# Mutating a nanobody against a Bartonella integrase DNA-binding domain-containing protein

The target is an integrase DNA-binding domain-containing protein from Bartonella, possibly a single domain of it: MRAIHRLSAVFVKLYPQDKYCDGAGLWLNVRKDNTRSWFFRYTHHNKRREMGLGSVTRLSLKEARELARYYSDILKEVNDPIVFREQTFLKQ

The starting nanobody, numbered sequentially rather than by an antibody scheme: QLQLVESGGGLVQAGGSMRLSCAASGTFIIIRMGWHRQAPGKQRELVAKIFLKLITYDDSVKGRFTISRDNTKNTVYLQMNSLKVEDTAVYYCAADTPSNPDYTYWGQGTQVTVSS

Predicted structure:
């Protein structure tokens, strides 16, 4: 297992354009227009997947970590988090 | 879609207690649920929220208000103790879903009035 909690909450709004790994599947994406969002990167059936989690304006680093942990638990149950999320809410 | 139904508001004397409920109708999984309030002439402000395992309170209500969730009913509660006149506001239930992370669902609001 590699290091986790690599990012600093103080600097979330200050990191320059790039994708940054926090650990445990959580990533920060800072785009050219300075928009910033969280995504969860994982492997399912030997294929790399990425799932958007939401903007930094709606999710703090702490909340993003909790959400990534939640989907990591779904993945351990051999469910694809993207499919799980869609099935859970599309019926409404 | 996701619908939020608040209940429990009303009139109460200062020092009293009140419990608000918010049920999410026809929902599956709600990642964040919570309460905001808006007093006349003021901006809507966060009171308390539950995000998965994380609970957050505004400093003005910490120690007096308690948020809880009944996971079997997708229902969130706000127990308000030691109420003050300045707690008077319309209280709104709010929720976010993972499939629409940029959108907040709001209830219609319930009036809480604290008389001195």
């Amino acid at each position: 297992m590699r290091a986790i909690h690599r990012l600093s909450a103080v600097f979330v709004k200050l990191y320059p354009q790039d994708k940054y790994c926090d650990g445990a599947g959580l990533w920060l994406n800072v785009r050219k227009d300075n928009t910033r969002s969280w995504f969860f990167r994982y492997t399912h059936h030997n294929k790399r997947r990425e799932m958007g989690l939401g903007s930094v304006t709606r999710l703090s680093l702490k909340e993003a970590r909790e959400l990534a942990r939640y989907y990591s638990d779904i993945l351990k149950e051999v469910n694809d988090p993207i499919v799980f999320r869609e099935q859970t809410f599309l019926k409404q | 879609q996701l619908q939020l139904v608040e209940s429990g508001g009303g009139l109460v004397q200062a020092g009293g207690s009140m419990r608000l409920s918010c049920a999410a109708s026809g929902t599956f999984i709600i990642i964040r649920m919570g309460w905001h309030r808006q007093a006349p002439g003021k901006q809507r402000e966060l009171v308390a929220k539950i995000f998965l395992k994380l609970i957050t309170y505004d400093d003005s209500v910490k120690g007096r208000f308690t948020i809880s969730r009944d996971n079997t009913k997708n229902t969130v509660y706000l127990q308000m103790n030691s109420l003050k006149v300045e707690d008077t506001a319309v209280y709104y239930c709010a929720a976010d879903t993972p499939s629409n992370p940029d959108y907040t669902y709001w209830g219609q609001g319930t009036q809480v009035t604290v008389s001195s």

All structures and outcomes described here are computed predictions, not laboratory measurements.

## Round 1: R32G + F51R

R32G + F51R scores far below the starting design, which is the initial reference. In that design, R32 in CDR1 forms a salt bridge with target E63 and a hydrogen bond to the target R58 backbone, while F51 in CDR2 rests against target L59, E63 and L67. The variant cannot be placed reliably. Removing a charge pair and putting a charge beside two leucines are both plausible causes.

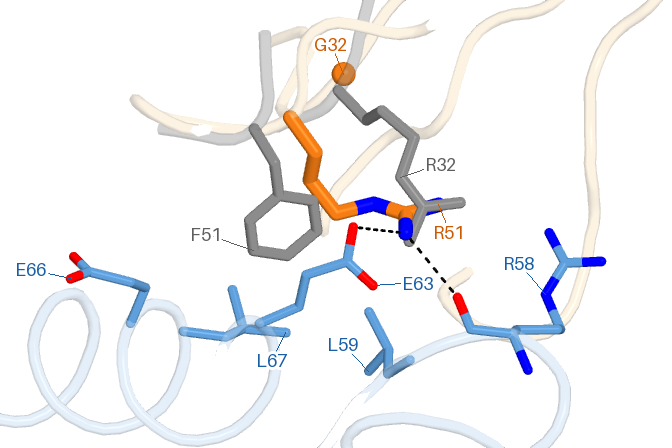
F51R and R32G, with old side chains gray, new ones orange, and target R58, L59, E63, E66 and L67 blue. The close-ups each come from a single predicted structure, whose polar contacts are dashed; the discussion ignores those that don't recur across predictions.

## Round 2: G26L + D102Y

G26L + D102Y is predicted to be tolerated, without gain, so the reference stays. CDR1 position 26 makes no stable contact as either residue. In CDR3, D102 lies against target R58 and forms a backbone hydrogen bond to it, whereas tyrosine touches target S55 instead.

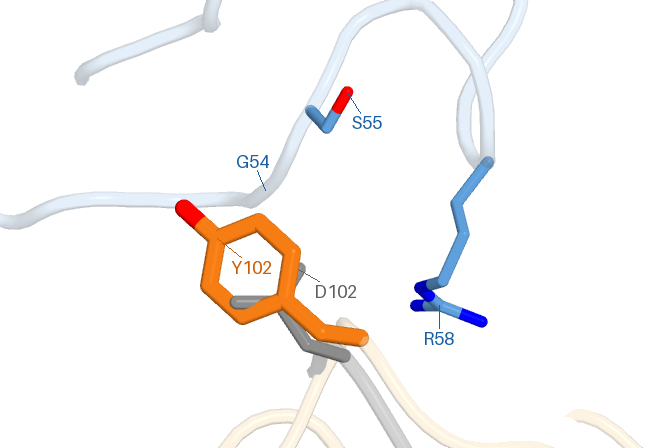
D102Y with target G54, S55 and R58.

## Round 3: F51L + S99D + Y103L

F51L + S99D + Y103L scores about level with the reference and is not kept. Leucine at binder position 51 gives up target L59 and L67 but touches E63 and E66. In CDR3, D99 still meets target F89, and L103 keeps the backbone hydrogen bond to target R58, an interaction that needs no particular side chain.

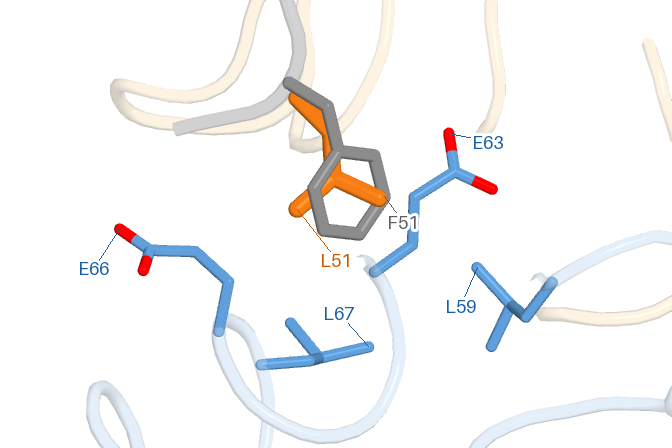
F51L with target L59, E63, E66 and L67.

## Round 4: I31V + F51R + Y103R

The calculation strongly disfavors I31V + F51R + Y103R and yields no dependable pose. Valine shortens a CDR1 side chain that touches target L67 and Y70. One new arginine replaces the ring lying against target L59 and L67, and the other adds positive charge near target R58. Arginine at 51 is a suspect, as in round 1, but is not isolated.

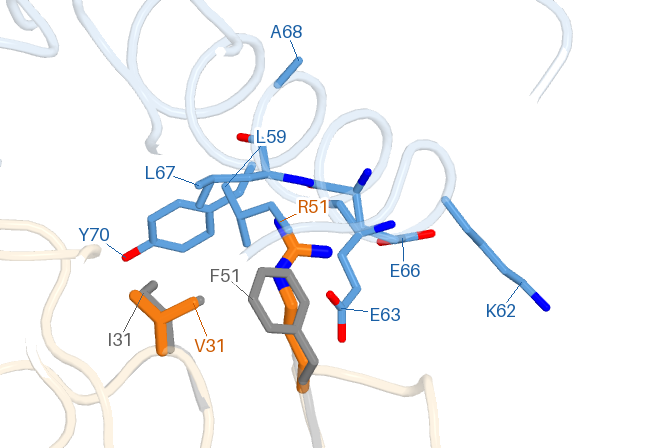
F51R and I31V laid onto the earlier design's pose, with target L59, E63, L67 and Y70.

## Round 5: I29N + F51Y

With I29N + F51Y, the nanobody is expected to be a weaker binder, and its placement is uncertain. Both mutations add polarity at largely nonpolar contacts: I29 in CDR1 sits against target F84 and T88, and F51 against two target leucines. Burying an amide or hydroxyl without a partner may be the cost.

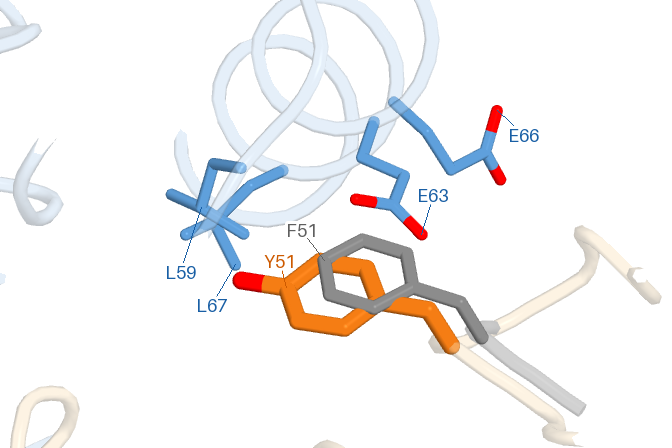
F51Y with target L59, E63, E66 and L67.

## Round 6: T56D + P101Y

T56D + P101Y is strongly favored by the calculation and becomes the reference. T56 in CDR2 has no lasting contact, but aspartate pairs with target K62. In CDR3, tyrosine keeps proline's backbone hydrogen bond to target R58 and also reaches target L59 and L67. Binder K53 gains a backbone hydrogen bond to target E66, while binder D102 loses its packing against R58. The charge pair, the added nonpolar contact or both could explain the gain.

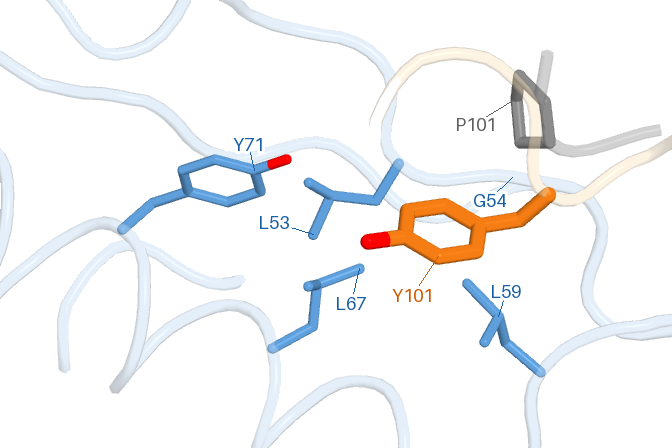
P101Y with target L53, G54, L59, L67 and Y71.

## Round 7: F51Y + S99Y + T104D

F51Y + S99Y + T104D is far inferior by the score. Y51 retains target L59 and E63 but not L67, and Y99 trades target F89 for L53. In CDR3, D104 turns a hydrogen bond with target R58 into a salt bridge. Disturbed packing may outweigh whatever this new charge pair offers.

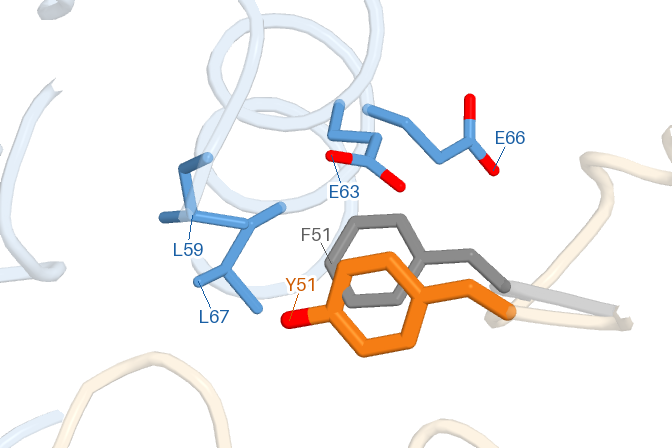
F51Y beside target L59, E63, E66 and L67.

## Round 8: L52Y + K53Y

The CDR2 pair L52Y + K53Y is predicted to be severely damaging. L52 nestles against target E66, L67 and Y70; tyrosine leaves L67, reaches R69 and hydrogen-bonds to D73. Binder Y53 lies against target R69, removing a like-charge pairing, and binder L54 gains a backbone hydrogen bond to target E66. However, binder R32 loses its bond to the target R58 backbone. The lost contacts apparently matter more than the added ones.

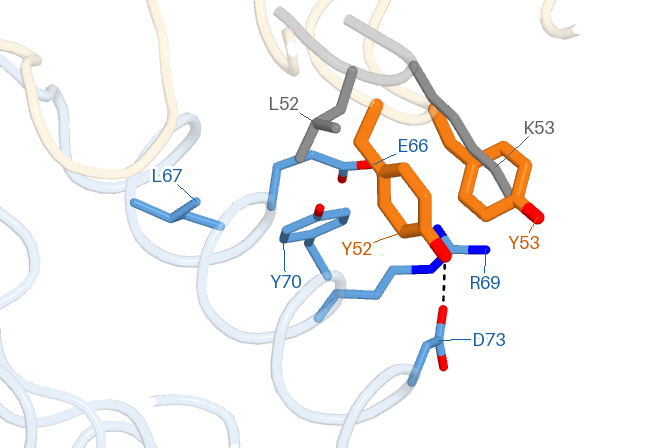
L52Y and K53Y with target E66, L67, R69, Y70 and D73.

## Round 9: R32W + S99V + Y101D

R32W + S99V + Y101D scores far below the reference, with no trustworthy pose. Tryptophan cannot reproduce the salt bridge to target E63, and valine adds bulk by target R85 and F89. Aspartate puts a charge where tyrosine covers target L59 and L67. Any of these could contribute.

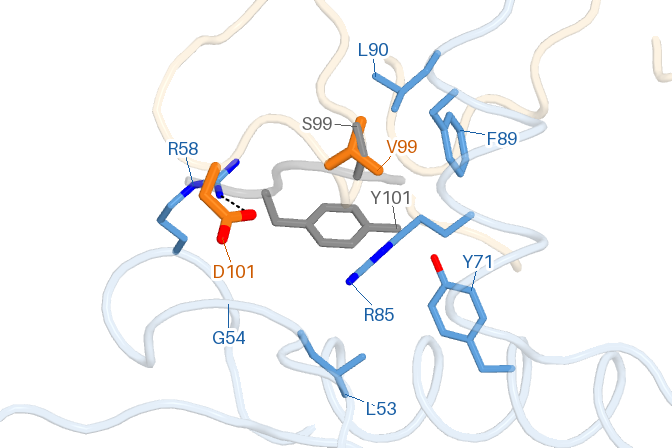
Y101D and S99V with target L53, G54, R58, R85 and F89.

## Round 10: T97L + P98L + D102Y

The CDR3 set T97L + P98L + D102Y is superior by the score and is carried forward as the reference. Binder position 97 leaves target F89 and only grazes Q92. Where P98 touches target R85, leucine meets target Y70, Y71 and F84, an aromatic cluster well suited to a nonpolar side chain. Y102 keeps the backbone hydrogen bond to target R58. Binder S99 also gains a hydrogen bond to target Q92, and Y101 reaches target L53 and G54, so the benefit may belong to the loop as a whole.

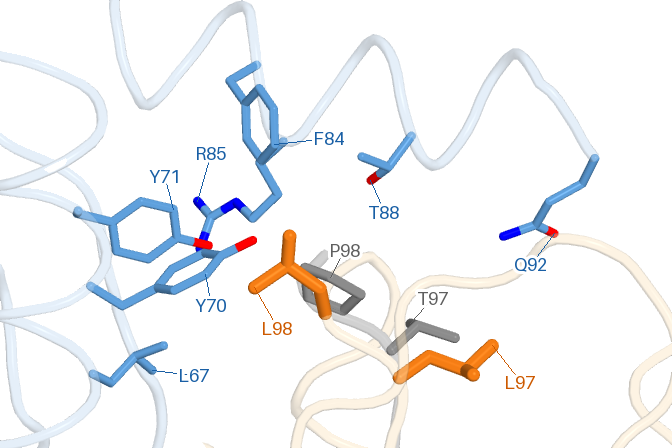
P98L and T97L with target Y70, Y71, F84, R85 and Q92.

## Round 11: R32K + L52N + Y101K

R32K + L52N + Y101K is expected to be a much weaker binder. K32 preserves the salt bridge with target E63 but not arginine's bond to the target R58 backbone. N52 hydrogen-bonds to target E66 and loses L67. K101 holds none of tyrosine's contacts, and binder S99 parts from target F89 and Q92. New packing by binder I31 and Y102 does not appear to compensate.

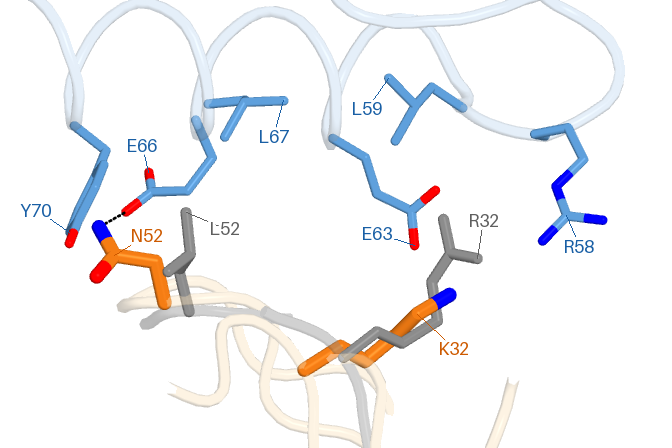
L52N and R32K with target R58, E63, E66, L67 and Y70.

## Round 12: S99L + T104W

The calculation heavily disfavors S99L + T104W. L99 keeps target F89 but loses serine's contact with T88 and hydrogen bond to Q92. W104 gives up a marginal contact with target R58. Binder L98 also loses target F84, and Y101 loses target L53 and G54, suggesting that the extra bulk displaces CDR3.

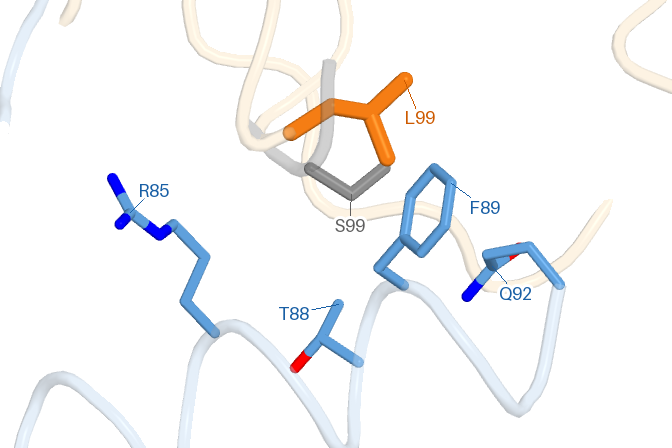
S99L with target R85, T88, F89 and Q92.

## Round 13: R32P + L98W

R32P + L98W is predicted to be highly damaging, and no reliable complex emerges. Proline cannot make arginine's bonds to target E63 and R58, and it constrains the CDR1 backbone. Tryptophan may be too large for leucine's place among target Y70, Y71 and F84.

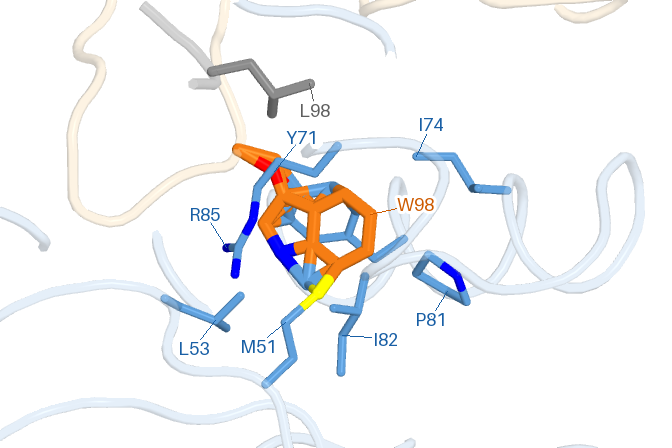
L98W with target M51, L53, Y71, I74, I82 and R85.

## Round 14: I29Y + L98N + Y102L

I29Y + L98N + Y102L scores below the reference. Y29 keeps target T88 but loses F84, while N98 exchanges packing in the aromatic cluster for a hydrogen bond to target Y71. L102 loses the backbone bond to target R58 and merely brushes it. Binder S99 and Y101 also shed contacts. Poorer coverage of the target's aromatic rings is one likely cost.

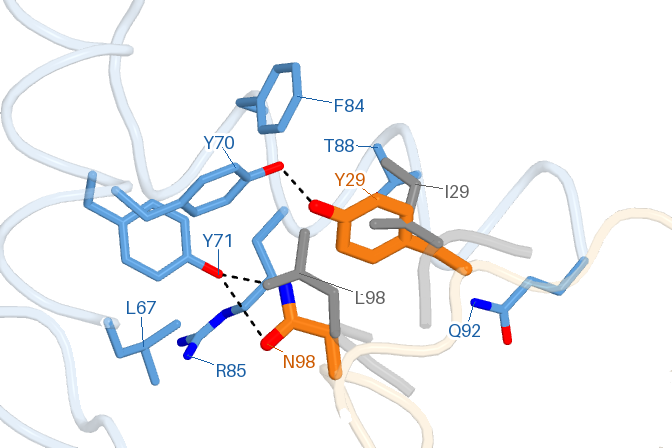
L98N and I29Y with target Y70, Y71, F84 and T88.

## Round 15: F28L + F51V

By the score, F28L + F51V is far inferior. CDR1 position 28 touches target Q92 either way. F51 spans target L59, E63, E66 and L67, but valine reaches only E63, and binder K53 loses its backbone bond to target E66. Since leucine is tolerated in round 3, valine may simply be too short.

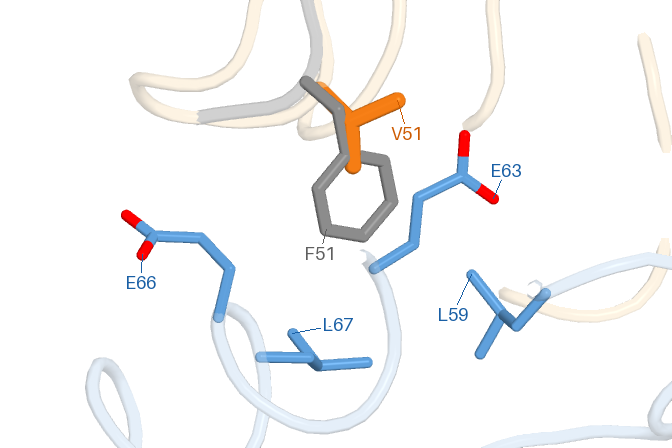
F51V with target L59, E63, E66 and L67.

## Round 16: I29W + R32H + S99L

A much weaker binder is expected from I29W + R32H + S99L. W29 adds target F89 to isoleucine's contacts, but H32 keeps neither of arginine's bonds, and L99 again loses target T88 and Q92. Binder F51 and Y101 lose target E66 and R85, respectively. Histidine, shorter and mostly neutral, seems a poor substitute for arginine.

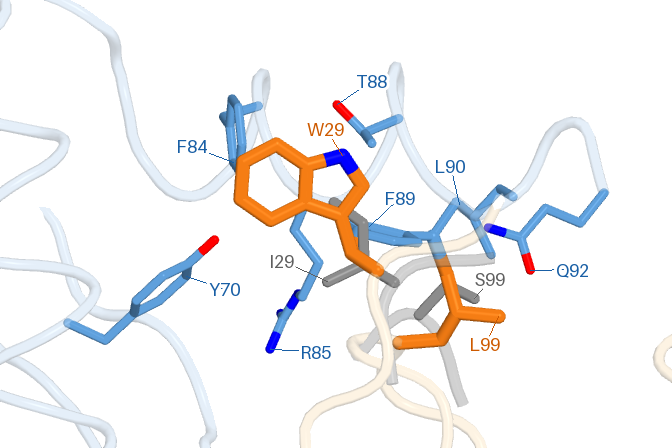
I29W and S99L with target F84, T88, F89 and Q92.

## Round 17: K53R + L97I + Y101P

K53R + L97I + Y101P is predicted to be tolerated, leaving the reference unchanged. Binder R53 adds a salt bridge to target E66 but remains near the positive R69, and I97 still only skims target Q92. P101 keeps the backbone bond to target R58 without tyrosine's packing, while Y102 loses its own bond to R58. Either gains offset losses, or the ring at 101 matters less than its contacts suggest.

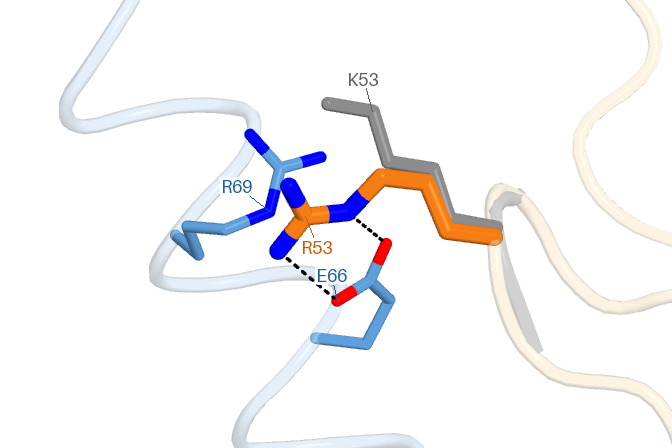
K53R with target E66 and R69.

## Round 18: K53H + S99Y + Y101E

K53H + S99Y + Y101E is disfavored by the calculation. Binder H53 adds a hydrogen bond to target E66, but Y99 retains only target F89. E101 keeps the backbone bond to target R58 while losing target L53, G54 and R85, and Y102 loses its bond to R58. Similar losses at 101 and 102 are tolerated in round 17, so glutamate's charge or the bulk at 99 may be the difference.

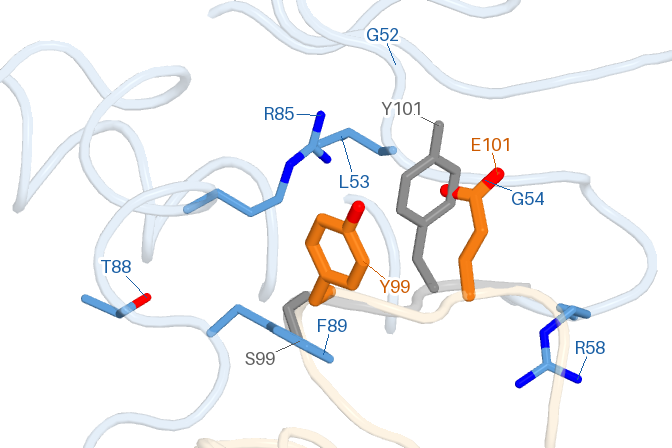
Y101E and S99Y with target L53, G54, R58, R85 and F89.

## T56D + T97L + P98L + P101Y + D102Y

The best design is the reference from round 10, which includes the mutations from round 6. It scores far above the start, and its interface is predicted with moderate confidence.

Its sequence is: QLQLVESGGGLVQAGGSMRLSCAASGTFIIIRMGWHRQAPGKQRELVAKIFLKLIDYDDSVKGRFTISRDNTKNTVYLQMNSLKVEDTAVYYCAADLLSNYYYTYWGQGTQVTVSS

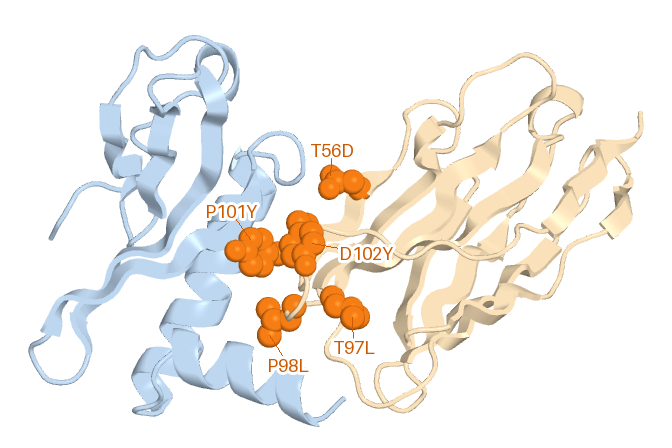
The whole final complex, with the target pale blue, the binder pale orange and side chains that differ from the start as orange spheres.

Because every round combines mutations, preferences at single positions are inferences. On the polar side of the interface, the predictions favor complementary charges: binder R32 and K49 for target E63, D56 for target K62, and D96 for target R58, which also takes backbone hydrogen bonds from CDR3 positions 101 to 103. Every variant lacking R32 scores far lower, even the one with lysine.

For packing, they favor nonpolar side chains of the right size. Binder F51, L52 and L54 cover the target surface from L59 to Y70, with leucine tolerated at 51. Binder I29 meets target F84 and T88, and L98 fits against target Y70, Y71 and F84. Position 99 appears to suit a small polar residue near target F89, and position 101 accepts tyrosine or proline.

The predictions argue against arginine, tyrosine or valine at binder position 51, tyrosine or asparagine at 52, tryptophan or asparagine at 98, bulky or nonpolar residues at 99, and charge at 101. They favor preserving the existing fit over adding a hydrogen bond or salt bridge at its expense.